# Shaping a nanobody against a phage tail assembly chaperone

A lone phenylalanine is the only aromatic residue in a mostly helical site on the phage tail assembly chaperone of Ligilactobacillus acidipiscis. The rest of the site mixes aliphatic, polar and acidic side chains, and our binder, a 120-residue nanobody, faces it mainly with its third binding loop, CDR3.

Target sequence: MKIKVEQFKKTPFEVKASNKNVTAAYELQLNFAKVSQKMEQEDIDPMDIMQLNLDTTNHVIQFVCDILKLNDKQKDILEDMETQETTELATRISMRLMGMSEAEIASANEDKNGEEESPKK

Starting nanobody: EVQLAESGGGLVEPGGSLRLSCAASGRVDNIIVMGWGRQAPGKQRELVATIRRDGIIYYVDSVKGRFTISRDNAKNTVYLQMNSLKPEDTAVYYCNAKYSPGLYQYGMSWGQGTQVTVSS

Modelled complex:
Amino acid sequence: MKIKVEQFKKTPFEVKASNKNVTAAYELQLNFAKVSQKMEQEDIDPMDIMQLNLDTTNHVIQFVCDILKLNDKQKDILEDMETQETTELATRISMRLMGMSEAEIASANEDKNGEEESPKK
Amino acid sequence: EVQLAESGGGLVEPGGSLRLSCAASGRVDNIIVMGWGRQAPGKQRELVATIRRDGIIYYVDSVKGRFTISRDNAKNTVYLQMNSLKPEDTAVYYCNAKYSPGLYQYGMSWGQGTQVTVSS
Repeated sequence: MKIKVEQFKKTPFEVKASNKNVTAAYELQLNFAKVSQKMEQEDIDPMDIMQLNLDTTNHVIQFVCDILKLNDKQKDILEDMETQETTELATRISMRLMGMSEAEIASANEDKNGEEESPKK
Repeated sequence: EVQLAESGGGLVEPGGSLRLSCAASGRVDNIIVMGWGRQAPGKQRELVATIRRDGIIYYVDSVKGRFTISRDNAKNTVYLQMNSLKPEDTAVYYCNAKYSPGLYQYGMSWGQGTQVTVSS
């Protein structure tokens, strides 16, 4: 499949929906769900939250590096990106590997953010 | 990004009641859990009660049946109704909010606290 990430290059990345890549996508999404569940625990403290944010950021960076097979220059660009941008990128890539289209992902993001009038898509 | 302001503390006799309020301001849309903790002199802060955005409520065992947490969504305010107060409930009570300012990013805020004193 083709995934366009203009932060790294003008041409799309060619990403194979291999068992390795699809497995990595499910593992990322499962870890997101586990973090969300842990945040619902009544006894979590600020240090645990900091550790979860750190672990999530590191997992997101590694996932993007591995899936897109980034070179050293592109890895430097990724590490200099805002955390929210990087997390959104990883989420989009994982959803594409799990079979969602770019249009479906864009529609889901608008519903979650609630910032724009939802077009029908 | 979330600011919390507690009120309603005071001096009360054993068996009495108090109602604490915590008003949230700032990025209140991001709040996923609100609640109360307390810290007695020389002790660690402990959780008292929480209410999740989906309405699920938790209490620590020591306050079950005596304390009630509730929320007014229109005011972004949570309340702690404290009944049958005991000297052991004497503490500074802190409002707490867990929030998510971005995708899979989390934070926590504590208020400045309000003193509750239970003594004859």

Every structure and every effect on binding here is computed rather than measured. Residues are numbered sequentially along each chain, without an antibody scheme. Each mutant is built on, and compared with, the best design so far, called the parent sequence.

## CDR3 and the target's helices

How should the p.Tyr104Phe, p.Gln105Lys mutant rank against the parent sequence?

Prediction: Below it. In the parent, binder Tyr104 rests against target Phe32 and Thr87, and binder Gln105 against target Thr83. The changes remove a hydroxyl and add a positive charge. The mutant cannot be placed reliably on the target, so its contacts cannot tell us which matters.

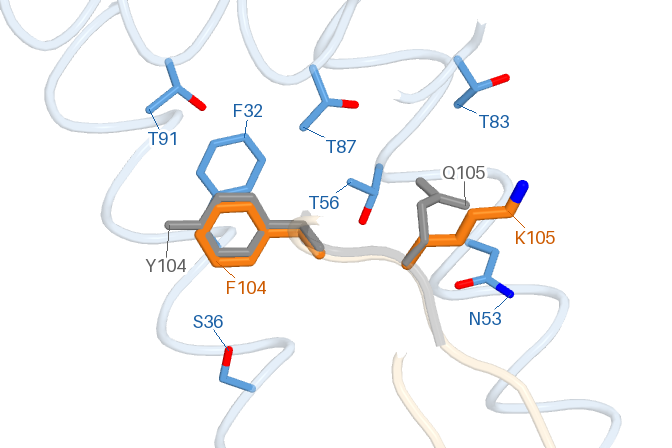
p.Tyr104Phe and p.Gln105Lys, with old side chains in gray, new ones in orange and target residues, including Phe32, Thr83 and Thr87, in blue. Each close-up shows one of several predicted models, with close polar atoms joined by dashes; the text follows the consensus of the predictions, so the two can differ.

Does the p.Tyr58Phe, p.Gly102Leu, p.Tyr106Ser mutant outperform the parent sequence?

Prediction: No, it underperforms. Binder Tyr106 lies against target Val35 and Met39, hydrogen-bonds to Ser36, and bonds through its backbone to Asn53. Serine gives up the ring, a plausible cost. But binder Tyr58, on target Glu42, and Gly102, grazing target Gln84, also change, and the new arrangement is uncertain.

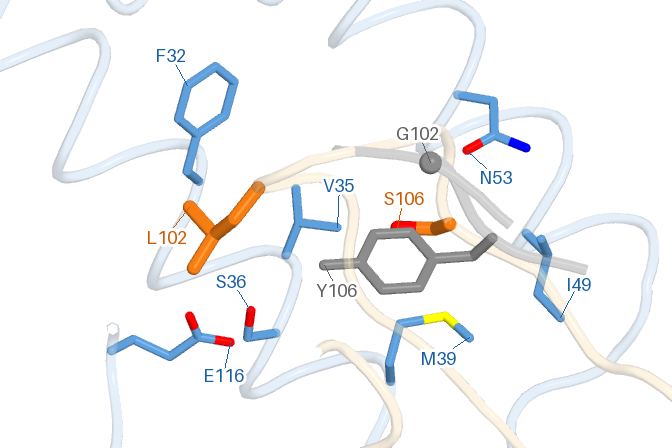
p.Tyr106Ser and p.Gly102Leu with target Val35, Ser36, Met39 and Asn53.

Before we order p.Lys98Leu with p.Tyr106Val, should we expect the pair to hurt binding?

Prediction: Yes, binding suffers. Binder Lys98 hydrogen-bonds to the backbone of target Met39 and Gln41 and leans on Met39 and Ile44. Leucine's side chain cannot donate those bonds, and valine lacks tyrosine's reach. With no dependable pose, either loss could be responsible.

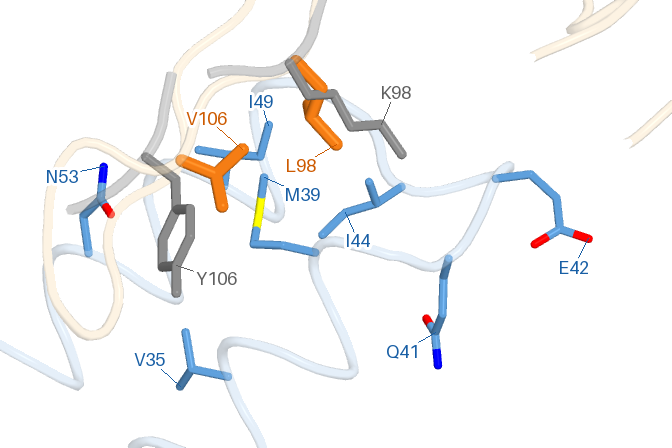
p.Tyr106Val and p.Lys98Leu, laid onto the parent's pose, with target Val35, Met39 and Gln41.

Where does p.Leu103Pro with p.Tyr106Val rank against the parent sequence?

Prediction: Below it. Binder Leu103 covers target Thr87, Glu88 and Thr91. Proline is shorter and restricts the backbone, so both changes may reduce packing, though the mutant's position is unresolved.

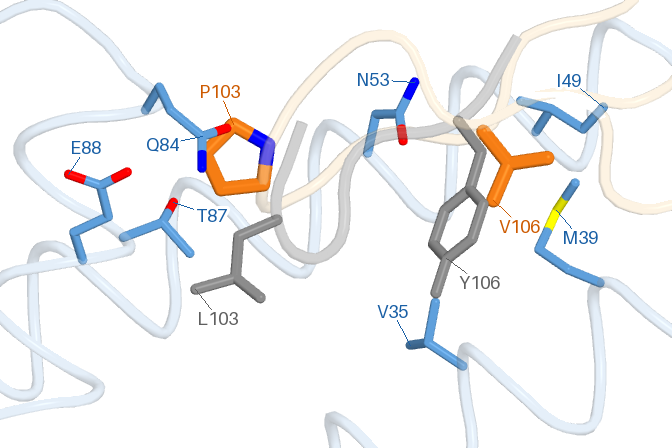
p.Tyr106Val and p.Leu103Pro, laid onto the parent's pose, with target Met39, Thr87 and Glu88.

Does p.Leu103Thr with p.Tyr104Met outperform the parent sequence?

Prediction: No, it underperforms. Both original side chains touch target Thr87. Small, polar threonine and flexible methionine may cover that helix less well, but no trustworthy pose emerges to check this.

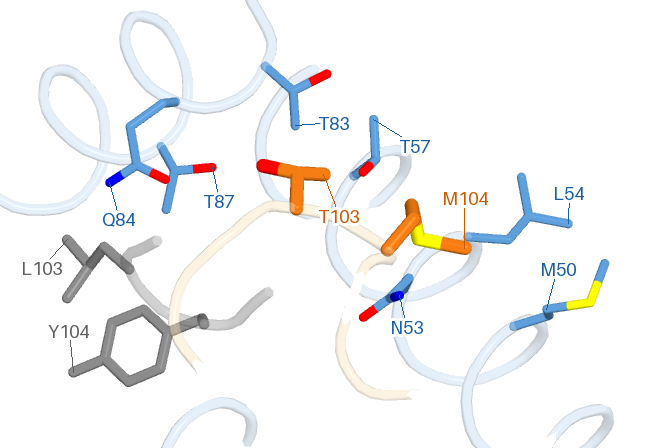
p.Leu103Thr and p.Tyr104Met, laid onto the parent's pose, with target Thr83, Gln84 and Thr87.

## CDR2 alongside CDR3

Are p.Arg52Gln, p.Gln105Arg and p.Tyr106Val together expected to hurt binding?

Prediction: Yes, binding suffers. Binder Arg52, in CDR2, forms a salt bridge with target Glu40 that neutral glutamine cannot keep. The mutant also adds charge where Gln105 meets target Thr83 and drops the Tyr106 ring. Its placement is unclear, and the effects cannot be separated.

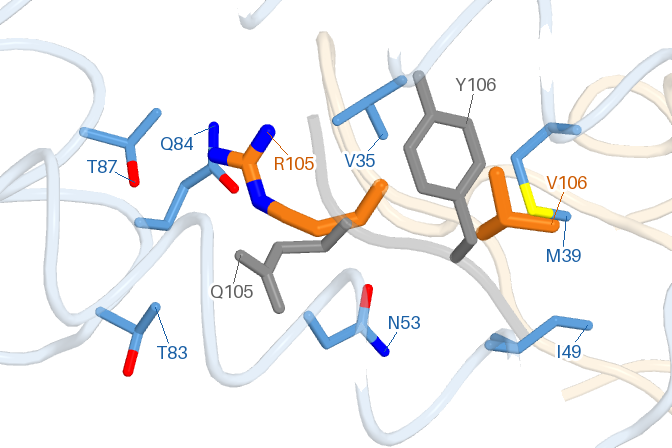
p.Gln105Arg and p.Tyr106Val, laid onto the parent's pose, with target Val35, Met39 and Thr83.

How should p.Tyr106Phe with p.Gly107Arg rank against the parent sequence?

Prediction: Below it. Phenylalanine keeps the ring but has no hydroxyl for target Ser36, while arginine adds bulk and charge where binder Gly107 skims target Ile49. A lost bond and crowding both remain possible, since the mutant has no settled pose.

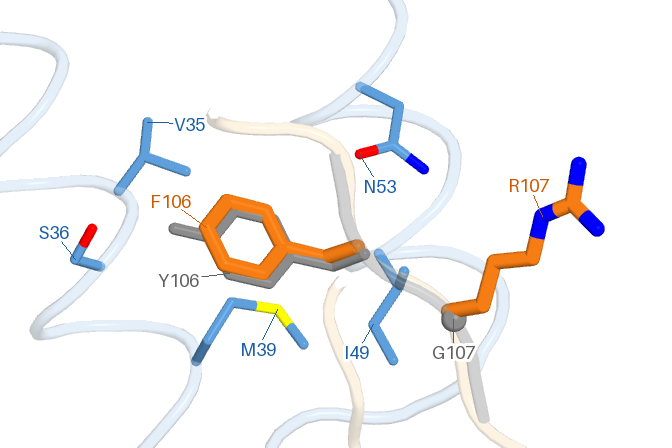
p.Tyr106Phe and p.Gly107Arg with target Ser36, Met39 and Ile49.

Does p.Arg52Thr with p.Gly102Gln outperform the parent sequence?

Prediction: Yes, it outperforms, and both changes carry forward. Binder Thr52 gives up the salt bridge to target Glu40 and makes no lasting contact, while Gln102 only brushes target Thr83 and Gln84. Binder Gln105 shifts from target Thr83 to Asn53. CDR3 may be seated more favorably, though neither change can take sole credit. The salt bridge appears dispensable.

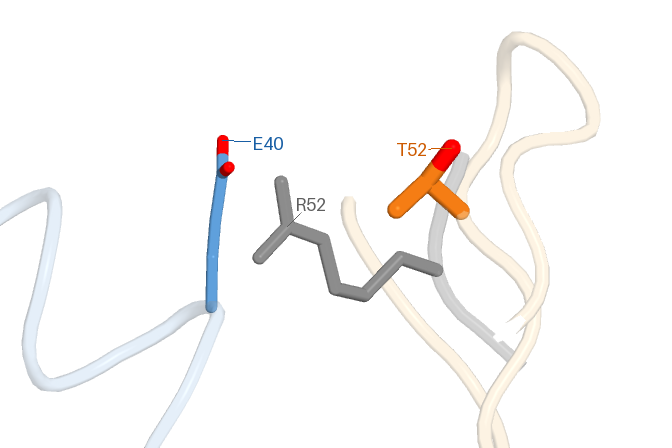
p.Arg52Thr with target Glu40.

Before we order p.Arg53Glu with p.Tyr104Phe, should we expect the pair to hurt binding?

Prediction: Yes, binding suffers greatly. Binder Arg53, in CDR2, has no stable partner on the target, and phenylalanine keeps the ring with which Tyr104 meets target Phe32 and Thr87. Reversing a charge could be unfavorable against an acidic site, but the mutant cannot be positioned reliably and the contacts leave the drop unexplained.

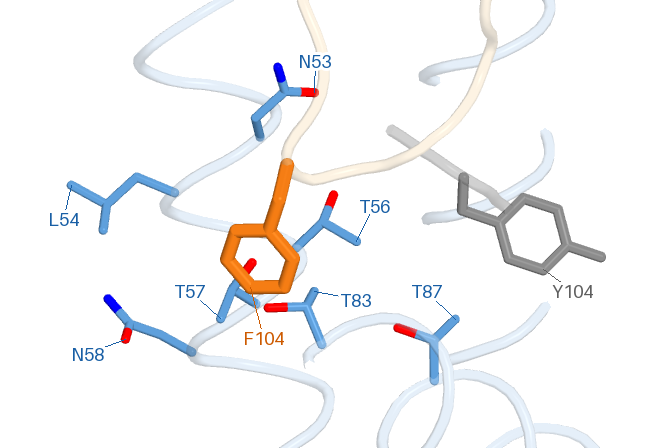
p.Tyr104Phe, laid onto the parent's pose, with target Asn53, Thr56 and Thr87.

Where does p.Gln105Tyr with p.Tyr106Gln rank against the parent sequence?

Prediction: Far below it. In this parent, binder Gln105 sits on target Asn53 and hydrogen-bonds to Thr57, while Tyr106 covers target Val35 and Met39. The swap yields no convincing pose. An amide probably suits that nonpolar patch poorly, and a ring next door seems no substitute.

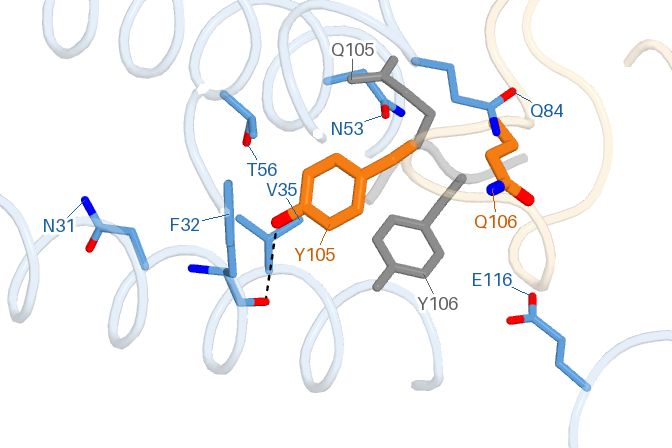
p.Gln105Tyr and p.Tyr106Gln with target Phe32, Val35 and Asn53.

Does the p.Tyr58Arg, p.Lys98Arg, p.Tyr104Gly mutant outperform the parent sequence?

Prediction: No, it underperforms by a wide margin. Binder Tyr58 has no persistent contact in this parent, Lys98 bonds to the backbone of target Met39 and Glu42, and Tyr104 lies on target Phe32 and Thr87. The mutant removes two rings and exchanges a compact amine for a broad guanidinium group. Without a credible pose, we cannot assign blame.

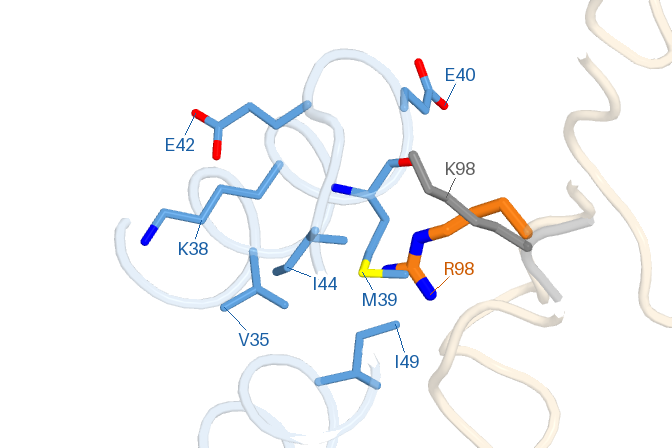
p.Lys98Arg, laid onto the parent's pose, with target Met39, Glu42 and Ile44.

Are p.Tyr106Phe, p.Gly107Ile and p.Met108Phe together expected to hurt binding?

Prediction: Yes, severely. Binder Met108 fits against target Asp45, Pro46 and Ile49, and Gly107 lightly touches target Met39 and Ile49. A rigid ring and a branched side chain may crowd this corner, and binder position 106 loses its hydroxyl too. The mutant's geometry is too uncertain to confirm a cause.

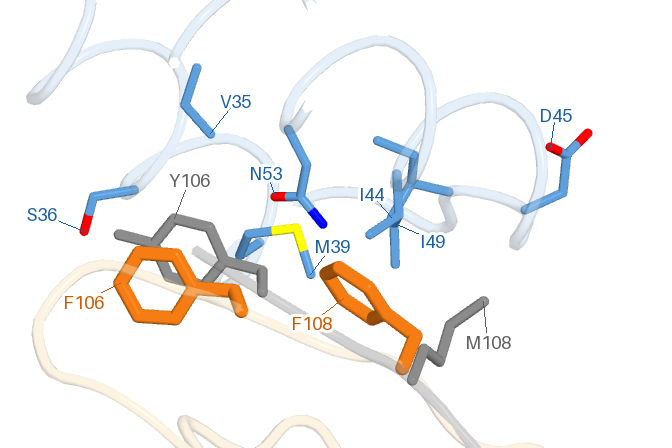
p.Tyr106Phe and p.Met108Phe, laid onto the parent's pose, with target Met39, Asp45 and Ile49.

How should p.Tyr58Arg with p.Gly107Ala rank against the parent sequence?

Prediction: Above it, and both changes are kept. Binder Arg58 just reaches target Gln41, and Ala107 grazes target Ile49, so contacts explain little. Arginine may complement the target's nearby Glu40, Glu42 and Asp43, or alanine may steady CDR3 with minimal bulk.

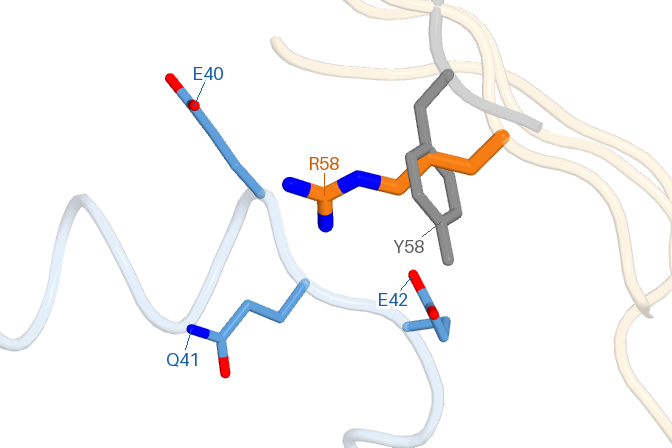
p.Tyr58Arg with target Glu40, Gln41 and Glu42.

## The loops around target Phe32 and Met39

Does the p.Asp29Glu, p.Tyr104Gly, p.Gln105Ile mutant outperform the parent sequence?

Prediction: Yes, it outperforms, and all three changes carry forward. Binder Gly104 only skims target Phe32, Asn53 and Thr56, but binder Leu103 now packs against Phe32. Ile105 stays on target Asn53, giving up glutamine's hydrogen bonds to that residue's backbone and to Thr57. Binder Gln102 gains a hydrogen bond to target Thr83 and packing on Gln84. Position 29, in CDR1, has no regular contact before or after.

Removing the ring may let its neighbors settle closer, although no change is isolated. Both p.Tyr104Gly and p.Tyr58Arg also appear in an earlier, poorly ranked triple mutant, which casts suspicion on its remaining change, p.Lys98Arg.

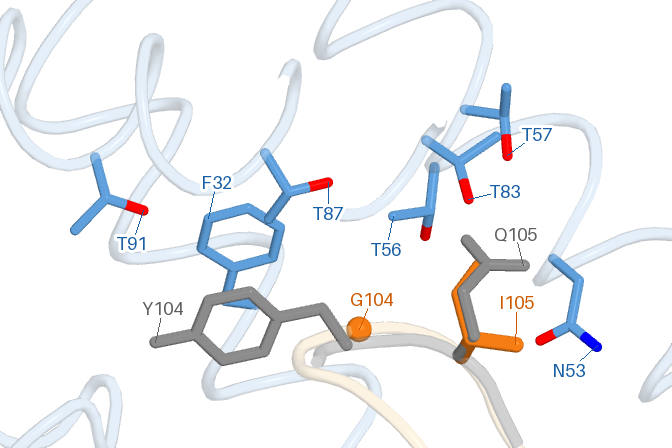
p.Tyr104Gly and p.Gln105Ile with target Phe32, Asn53, Thr56 and Thr57.

Before we order p.Lys98Arg with p.Leu103Pro, should we expect the pair to hurt binding?

Prediction: Yes, binding suffers. Binder Arg98 keeps lysine's bonds to the backbone of target Met39 and Glu42. Pro103 holds target Thr87 but loses Phe32, and binder Gln102 loses its bond to target Thr83. These losses seem to outweigh new contacts from binder Gly104 and Ile105 to target Thr56, and from Tyr106 to target Ser36.

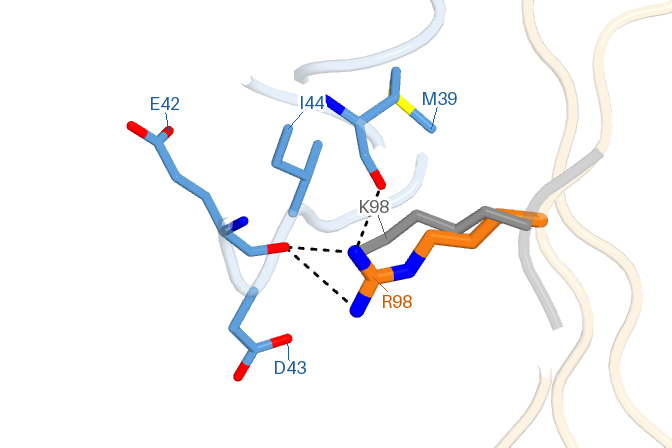
p.Lys98Arg with target Met39, Glu42, Asp43 and Ile44.

Where does p.Arg53Ser with p.Leu103Pro rank against the parent sequence?

Prediction: Far below it. Binder position 53 has no stable contact with either side chain. Pro103 loses leucine's hold on target Phe32 and scarcely reaches Thr87. Lost nonpolar packing is the likelier cause, though removing a positive charge may contribute.

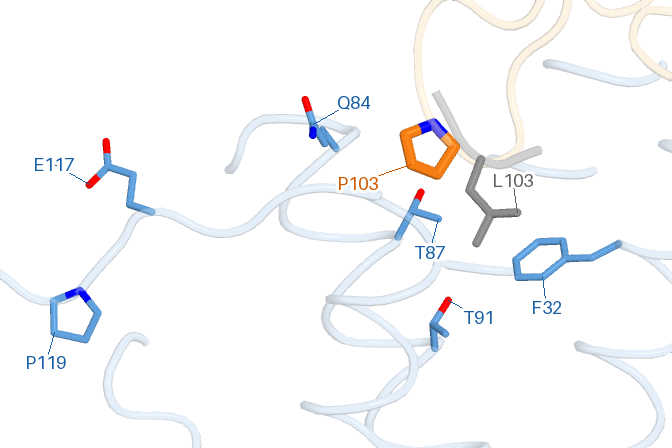
p.Leu103Pro with target Phe32, Gln84, Thr87 and Thr91.

Does p.Arg53Tyr with p.Gly104His outperform the parent sequence?

Prediction: No, they perform alike, and the parent stays. Binder Tyr53 meets target Pro119, while His104 lies on target Phe32 and Thr87 and bonds to the backbone of Lys121. In exchange, binder Leu103 leaves Phe32 and Gln102 loses its bond to target Thr83. Gains and losses appear to cancel, as though positions 103 and 104 compete for the same phenylalanine.

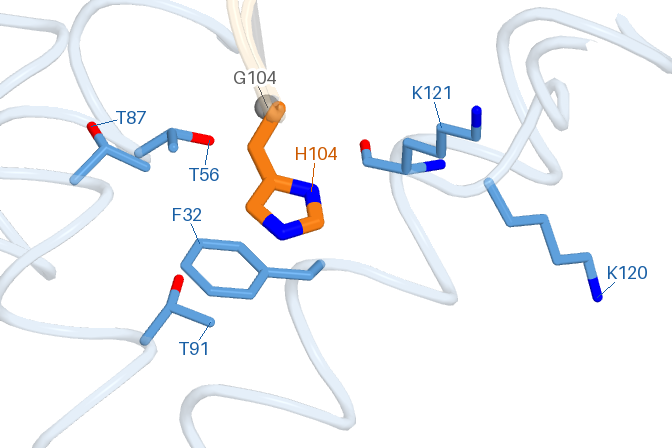
p.Gly104His with target Phe32, Thr87 and Lys121.

Are p.Arg53Asn, p.Leu103Trp and p.Tyr106Leu together expected to hurt binding?

Prediction: Yes, binding suffers greatly. Tryptophan may be too large for leucine's place on target Phe32 and Thr87, and leucine may not match tyrosine's spread over target Val35, Ser36 and Met39. Binder Arg53 has no consistent contact to lose. No reliable pose is available to test these ideas.

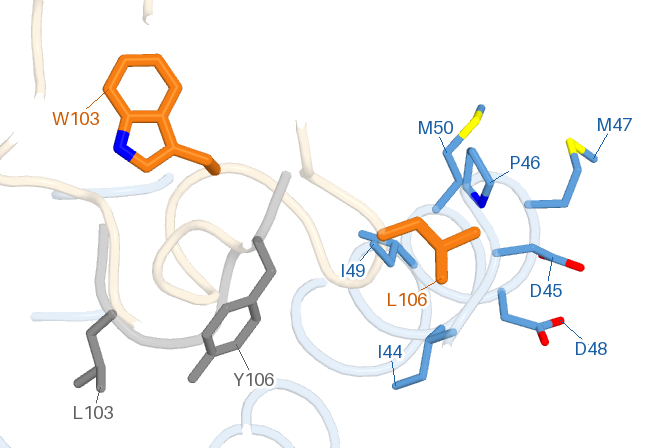
p.Tyr106Leu and p.Leu103Trp, laid onto the parent's pose, with target Ile44, Pro46 and Ile49.

## The whole interface

The best design carries p.Asp29Glu, p.Arg52Thr, p.Tyr58Arg, p.Gly102Gln, p.Tyr104Gly, p.Gln105Ile and p.Gly107Ala. Its predicted binding ranks far above that of the start, and its interface is modelled with moderate confidence.

Final nanobody: EVQLAESGGGLVEPGGSLRLSCAASGRVENIIVMGWGRQAPGKQRELVATITRDGIIRYVDSVKGRFTISRDNAKNTVYLQMNSLKPEDTAVYYCNAKYSPQLGIYAMSWGQGTQVTVSS

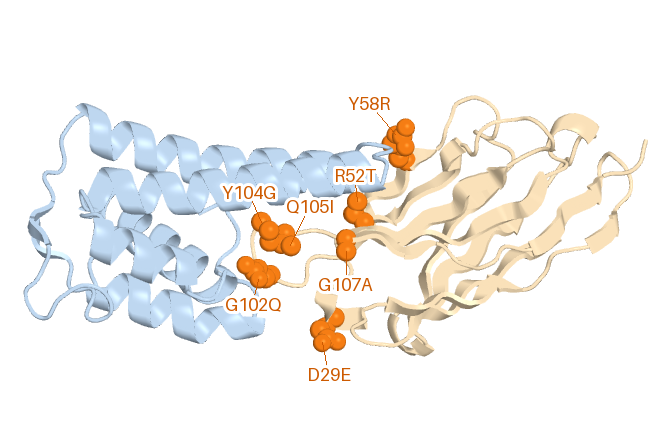
The final complex, with the target in pale blue, the binder in pale orange and side chains that differ from the start as orange spheres.

What does this target want from a binder? Every mutant combines changes, so preferences at single positions are inferences. The predictions favor an interface carried by CDR3, with tyrosine at 106 over target Val35, Ser36 and Met39, and a medium-sized aliphatic side chain, leucine, at 103 against target Phe32 and Thr87. They favor lysine at 98 to donate hydrogen bonds to the target backbone, and flexible methionine at 108 beside target Pro46 and Ile49. Framework Leu47 adds a contact with target Asp43.

Around these, the favored combination has glutamine at 102 bonding to target Thr83, glycine at 104 leaving room for Leu103, isoleucine at 105 on target Asn53, and small alanine at 107. In CDR2 it has threonine at 52 and arginine at 58, with no apparent need for a salt bridge to target Glu40.

The predictions argue against replacing binder Tyr106 or Lys98, putting proline, threonine or tryptophan at 103, and crowding 107 and 108. More tentatively, they disfavor a negative charge at binder position 53.